# Designing a nanobody against a PqqD family protein

The target was a PqqD family protein from the Terrabacteria group, and the sequence used may represent one domain of it. The site was a mostly helical surface with a mix of small, hydrophobic and charged side chains.

Target sequence: MRIKQGFVMRDVAGQAVVIATGDASRDFHGMVKLNQTAAVVWHGVEEGLDVKAIAERLVAEYDVEAGRALADVGALLARMREQGFVED

Starting nanobody (VHH, 119 residues): EVQLLESGGGEVQPGGSLRLSCAASGFTFSLFAMSWYRQAPGKQREWVSVIDLLGDILYAESVKGRFTISRDNAKNTLYLQMSSLRAEDTAVYYCAKYDGFFLKGTDYWGQGTLVTVKP

All structures and binding outcomes here were computed predictions, not measured results. Residues are numbered sequentially along each chain, without an antibody numbering scheme. Each variant was built from the best design so far, called the incumbent. The first incumbent was the starting nanobody, which the computational model could not place reliably on the target.

## Variant 1: Tyr98Phe and Asp99Glu

With Tyr98Phe and Asp99Glu in CDR3, the nanobody was less likely to bind, by the model. One replacement removed a hydroxyl and the other lengthened an acidic side chain. Neither design had a dependable pose, so contacts could not explain the difference.

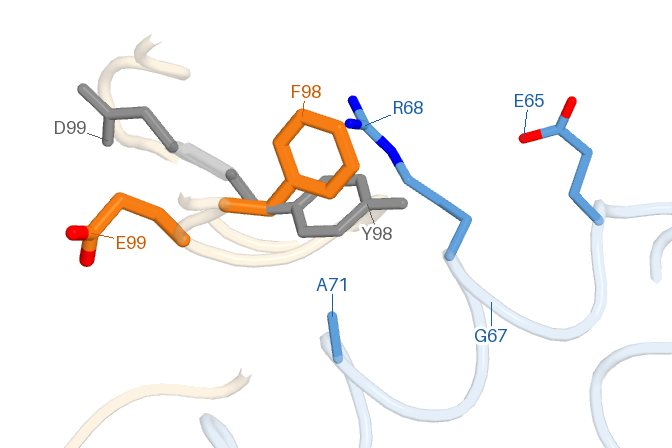
Tyr98Phe and Asp99Glu, with old side chains in gray, new ones in orange, and target Glu65, Gly67, Arg68 and Ala71 in blue. Dashes in these pictures mark polar contacts in a single prediction; some don't hold up in repeat predictions, and the text doesn't count them.

## Variant 2: Lys104Tyr

Lys104Tyr decreased predicted affinity. It exchanged a flexible, positively charged CDR3 side chain for an aromatic one, but there was still no reliable complex to interpret. The starting design remained the incumbent.

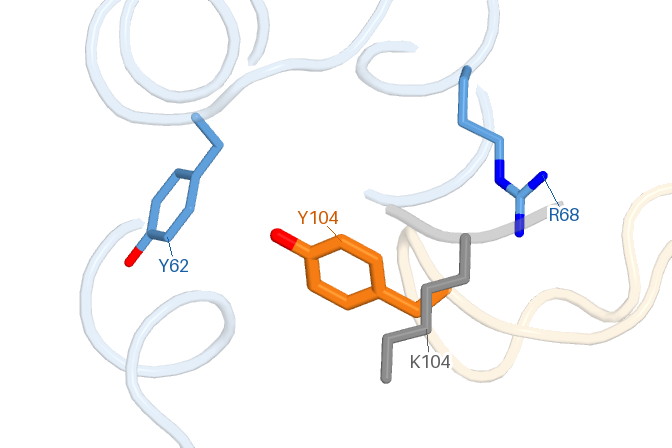
Lys104Tyr, shown with target Tyr62 and Arg68.

## Variant 3: Leu58Met and Phe101Thr

With Leu58Met in CDR2 and Phe101Thr in CDR3, the modelled interface improved, and both were carried forward. The nanobody now had a defined pose, in which its Met58 rested against target Ala66 and Leu70 while its Thr101 grazed target Asp72.

Methionine is unbranched and flexible, so it may have fitted that hydrophobic patch more easily than leucine. Because the replacements came together, neither could be credited alone.

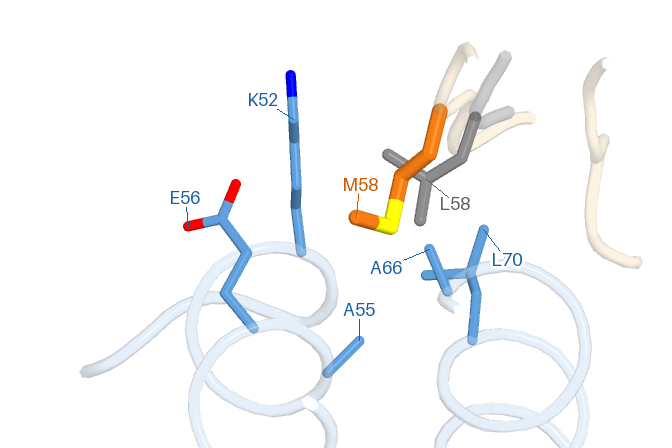
Leu58Met, shown with target Lys52, Ala55, Glu56, Ala66 and Leu70.

## Variant 4: Ser35Asp and Phe102Ala

Ser35Asp and Phe102Ala sharply decreased predicted affinity, and the pose became uncertain. In the incumbent, Ser35 of CDR1 lightly touched target Gly67, and Phe102 of CDR3 lay against target Leu76. Alanine would give up most of that hydrophobic contact, while aspartate might put a charge where water could not easily reach it. Either could have contributed.

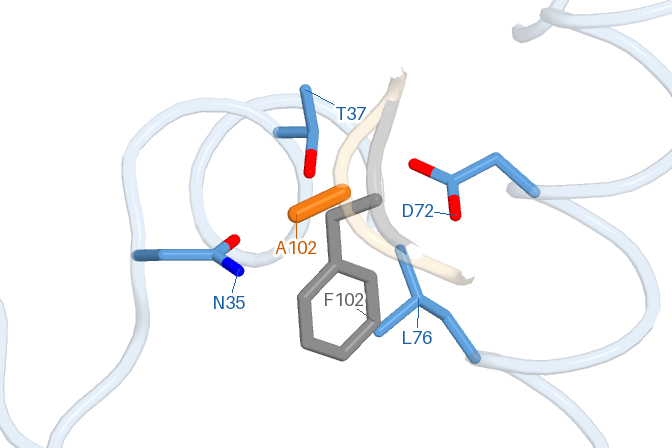
Phe102Ala, shown with target Asn35, Thr37, Asp72 and Leu76.

## Variant 5: Asp52Tyr, Leu103His and Gly105Asp

Combining Asp52Tyr, Leu103His and Gly105Asp made binding far less likely, by the model, and left no trustworthy pose. The incumbent's Asp52, in CDR2, sat against target Leu70. In CDR3, Leu103 nestled among target Thr37, Tyr62 and Val64 and made a backbone hydrogen bond to target Asp72, while Gly105 brushed target Arg68.

Extra bulk at position 52, a polar ring at 103 and lost backbone freedom at 105 were all plausible causes.

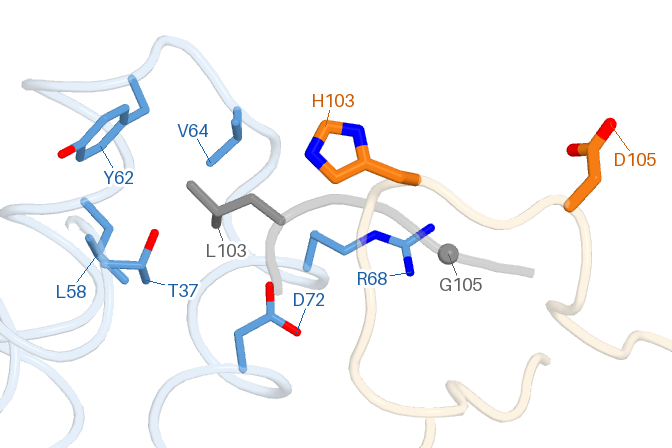
Leu103His and Gly105Asp overlaid on the earlier design's pose, with target Thr37, Tyr62, Val64, Arg68 and Asp72.

## Variant 6: Ala33Met, Phe102Arg and Lys104Glu

After Ala33Met, Phe102Arg and Lys104Glu, the modelled interface deteriorated severely, and the nanobody could no longer be placed with confidence. Its Ala33, in CDR1, had met target Ala71, where a methionine may not have had room. Arginine put a charge in place of the ring that had touched target Leu76. Reversing the charge at binder position 104 might seem attractive near target Arg68, but any benefit failed to rescue the combination.

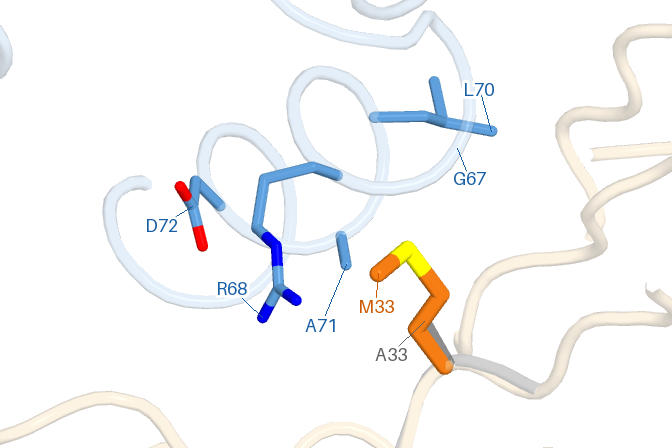
Ala33Met overlaid on the earlier design's pose, with target Gly67, Arg68, Leu70, Ala71 and Asp72.

## Variant 7: Met58Leu, Tyr98His and Thr101Phe

Met58Leu, Tyr98His and Thr101Phe lowered predicted affinity and left the pose unresolved. Two of these simply undid variant 3. The third put a smaller, more polar ring in place of binder Tyr98, which had covered target Gly67, Arg68 and Ala71. The effect of histidine could not be separated from that of the reversions.

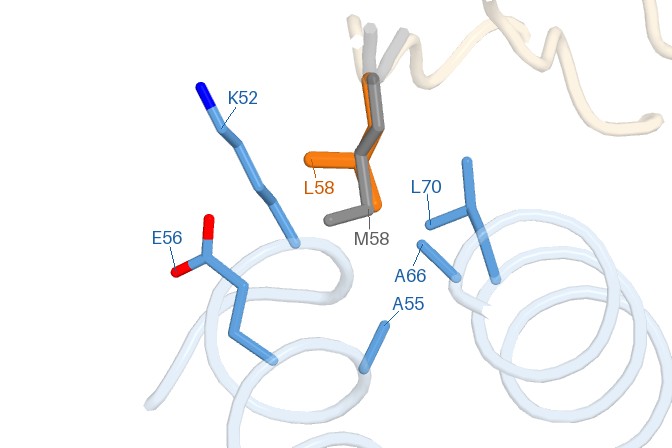
Met58Leu, shown with target Lys52, Ala55, Glu56, Ala66 and Leu70.

## Variant 8: Tyr98Leu

Tyr98Leu alone made the nanobody less likely to bind, by the model, and no dependable pose remained. Hydrophobic character was apparently not enough here. Target Gly67 and Ala71 offered little side-chain bulk, leaving a shallow helix face that probably suited a flat ring better than a branched leucine. Variant 3 stayed the incumbent.

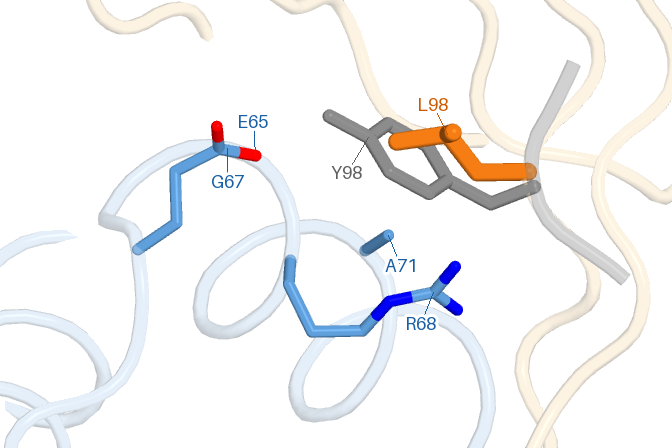
Tyr98Leu, shown with target Glu65, Gly67, Arg68 and Ala71.

## Variant 9: Asp99Glu, Thr106Ser and Asp107Val

The CDR3 replacements Asp99Glu, Thr106Ser and Asp107Val increased predicted affinity, and this variant became the incumbent. Previously, binder Asp107 had formed a salt bridge with target Arg68, while positions 99 and 106 had no consistent target contact.

Val107 only grazed that arginine, but binder Glu99, Gly105 and Ser106 now made backbone hydrogen bonds to it. Binder Phe102 also gained contact with target Asn35. Arginine can donate hydrogen bonds in several directions, so a loop backbone arranged around it may have more than repaid the lost salt bridge. No single replacement was isolated.

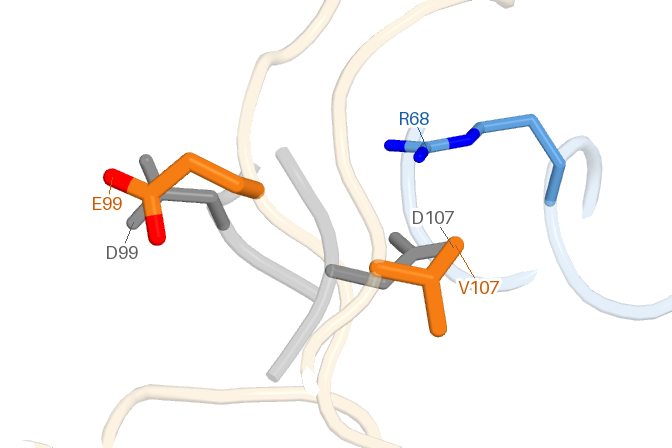
Asp107Val and Asp99Glu, shown with target Arg68.

## Variant 10: Glu99Asp and Thr101Phe

Glu99Asp and Thr101Phe left predicted affinity about the same, so the incumbent was retained. Binder Asp99 kept the hydrogen bond to target Arg68, as was reasonable for a backbone interaction. Binder Phe101 lay against target Leu76, whereas threonine had skimmed target Asp72, Ala75 and Arg79. Binder Phe102 gained a backbone hydrogen bond to target Asp72.

Unless opposing effects cancelled, neither Glu99 nor Thr101 was essential in this background.

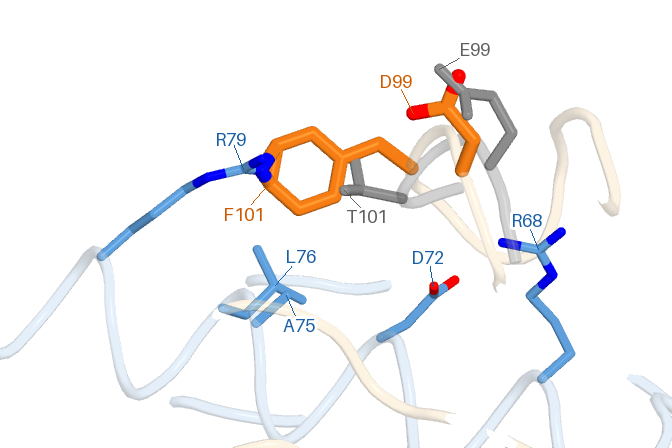
Thr101Phe and Glu99Asp, shown with target Arg68, Asp72, Ala75, Leu76 and Arg79.

## Variant 11: Asp56Asn, Tyr98His and Thr101Phe

With Asp56Asn, Tyr98His and Thr101Phe, predicted affinity fell steeply and the model lost confidence in the pose. The incumbent's Asp56, in CDR2, had contacted target Val51 and Leu70, and its Tyr98 had lain across target Gly67, Arg68 and Ala71. Since Phe101 was tolerated in variant 10, suspicion fell mainly on the other two replacements. A cost from histidine would fit variant 7, although it was never tested alone.

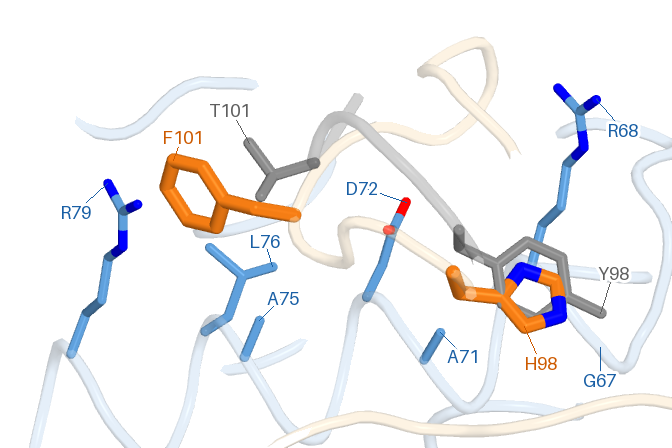
Tyr98His and Thr101Phe, shown with target Gly67, Arg68, Ala71, Asp72, Ala75, Leu76 and Arg79.

## Variant 12: Tyr98Phe

Tyr98Phe caused the modelled interface to deteriorate. Phenylalanine still covered target Gly67, Arg68 and Ala71, so the contacts did not explain the loss. The hydroxyl was the only chemical difference and may have suited the polar surroundings, but no hydrogen bond from it to the target was identified.

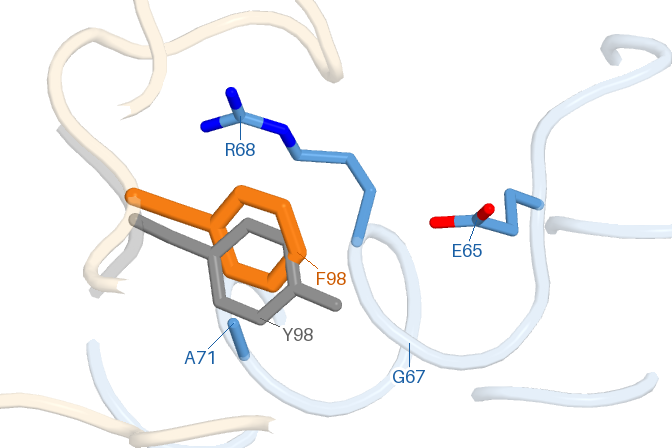
Tyr98Phe, shown with target Glu65, Gly67, Arg68 and Ala71.

## Variant 13: Gly100Asp and Ser106Gln

Gly100Asp and Ser106Gln in CDR3 made binding less likely, by the model. Binder Gly100 had lightly touched target Arg68 and Asp72, whereas aspartate held no steady contact. Gln106 only brushed the arginine, losing the backbone hydrogen bond that serine had made. The larger side chains may have shifted the loop, and the added acid formed no salt bridge with the target.

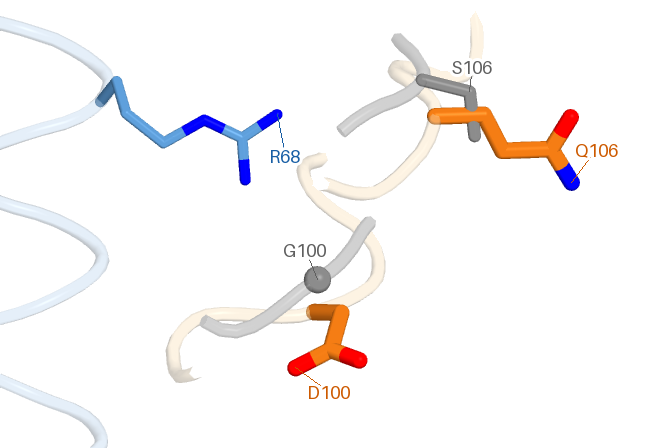
Gly100Asp and Ser106Gln, shown with target Arg68.

## Variant 14: Lys104Trp

With Lys104Trp, predicted affinity decreased. Neither residue made a consistent target contact, but the neighbours changed: binder Phe102 gained contact with target Thr37, and binder Leu103 lost its packing against target Asp72. The effect was therefore probably indirect, through loop shape. As in variant 2, an aromatic residue here fared worse than lysine.

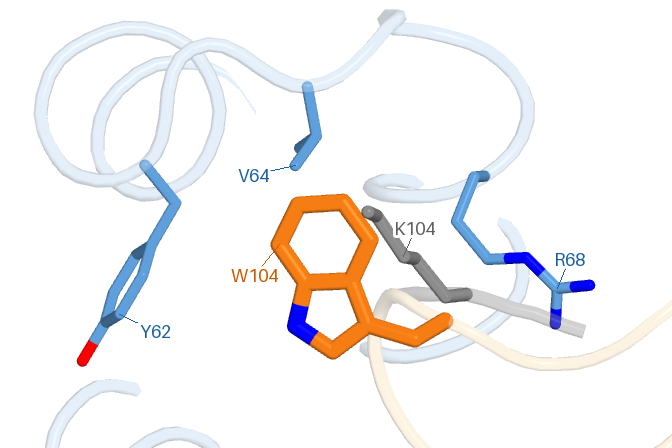
Lys104Trp, shown with target Tyr62, Val64 and Arg68.

## Variant 15: Val50Ser and Ile57Glu

When Val50Ser and Ile57Glu were introduced into CDR2, the modelled interface deteriorated. Binder Val50 had fitted against target Gly67 and Leu70, which serine scarcely reached. Binder Ile57 had grazed target Lys52 and Leu70, and glutamate kept only the faint lysine contact. Both replacements removed nonpolar surface near target Leu70, a plausible reason for the decline.

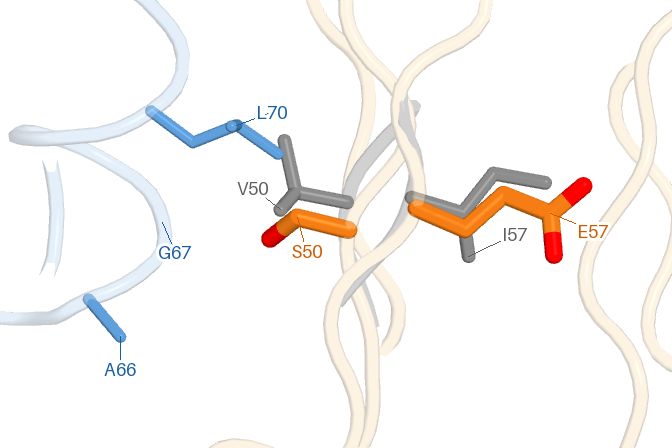
Val50Ser and Ile57Glu, shown with target Ala66, Gly67 and Leu70.

## Variant 16: Asp52Asn

Asp52Asn greatly increased predicted affinity, and this design replaced variant 9 as the incumbent. Binder Asn52 kept aspartate's packing against target Leu70 and added a hydrogen bond to that residue's backbone. Elsewhere, binder Phe102 gained a backbone hydrogen bond to target Asp72.

The two side chains are nearly the same size, but asparagine can donate a hydrogen bond to a backbone carbonyl, which charged aspartate cannot. The replacement probably supplied that donor while removing a poorly placed charge beside a hydrophobic residue.

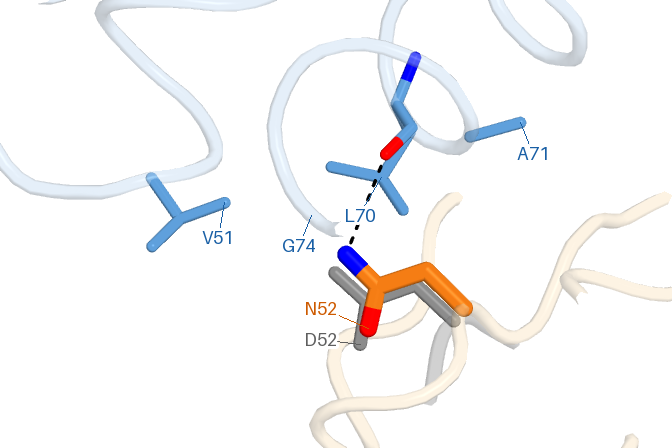
Asp52Asn, shown with target Val51, Leu70, Ala71 and Gly74.

## Variant 17: Asn52His, Met58Arg and Tyr98Gln

Asn52His, Met58Arg and Tyr98Gln left the nanobody much less likely to bind, by the model, with no reliable pose. Histidine replaced the amide bonded to target Leu70. Arginine brought positive charge to a position that had touched target Lys52 and Leu70, and glutamine removed the ring over target Gly67, Arg68 and Ala71. Each could have hurt, and none was kept.

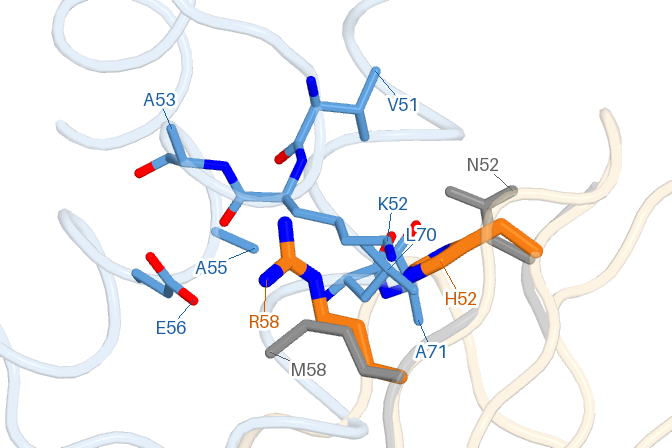
Met58Arg and Asn52His overlaid on the earlier design's pose, with target Val51, Lys52, Glu56, Leu70 and Ala71.

## The resulting design

Variant 16 was the best overall, carrying Asp52Asn, Leu58Met, Asp99Glu, Phe101Thr, Thr106Ser and Asp107Val. By the model, it was far more likely to bind than the starting nanobody, although confidence in its interface was only moderate.

Final sequence: EVQLLESGGGEVQPGGSLRLSCAASGFTFSLFAMSWYRQAPGKQREWVSVINLLGDIMYAESVKGRFTISRDNAKNTLYLQMSSLRAEDTAVYYCAKYEGTFLKGSVYWGQGTLVTVKP

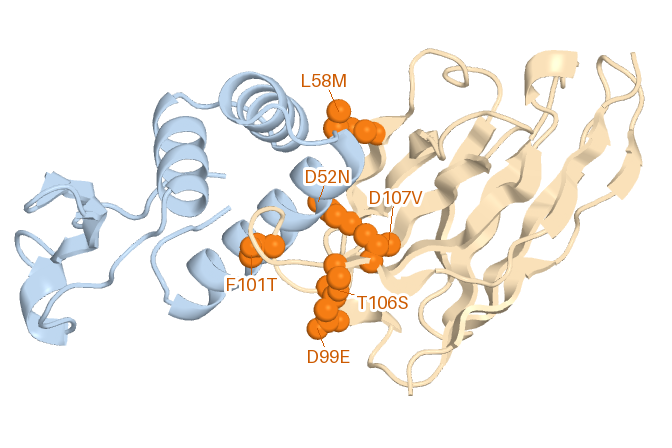
The whole final complex, with the target in pale blue, the binder in pale orange and side chains that differ from the start as orange spheres.

## What this target wants from a binder

The predictions favored close coverage of the target helix around Gly67, Leu70 and Ala71. The clearest preferences were for a small, neutral hydrogen-bond donor, asparagine, at binder position 52 and for tyrosine at 98, where both leucine and phenylalanine fared worse.

Nonpolar Val50 and Met58 of the binder, along with Asp56, surrounded target Leu70, and small Ala33 met target Ala71. These were only changed in combinations. Other contacts went untested: binder Leu53 and Leu54 covered target Gly74, framework Tyr37 hydrogen-bonded to target Glu65, and framework Trp47 lay over target Glu65 to Gly67.

In CDR3, the predictions favored backbone hydrogen bonds from positions 99 and 106 to target Arg68, and from Phe102 to target Asp72. The preferred loop had small residues at 100 and 106 and did not need a salt bridge from 107.

The model's results argued against replacing binder Tyr98 or putting an aromatic residue at 104. More tentatively, they also argued against adding bulk at 33 or 52, removing the ring at 102, or making the hydrophobic residues at 50, 58 and 103 polar or charged.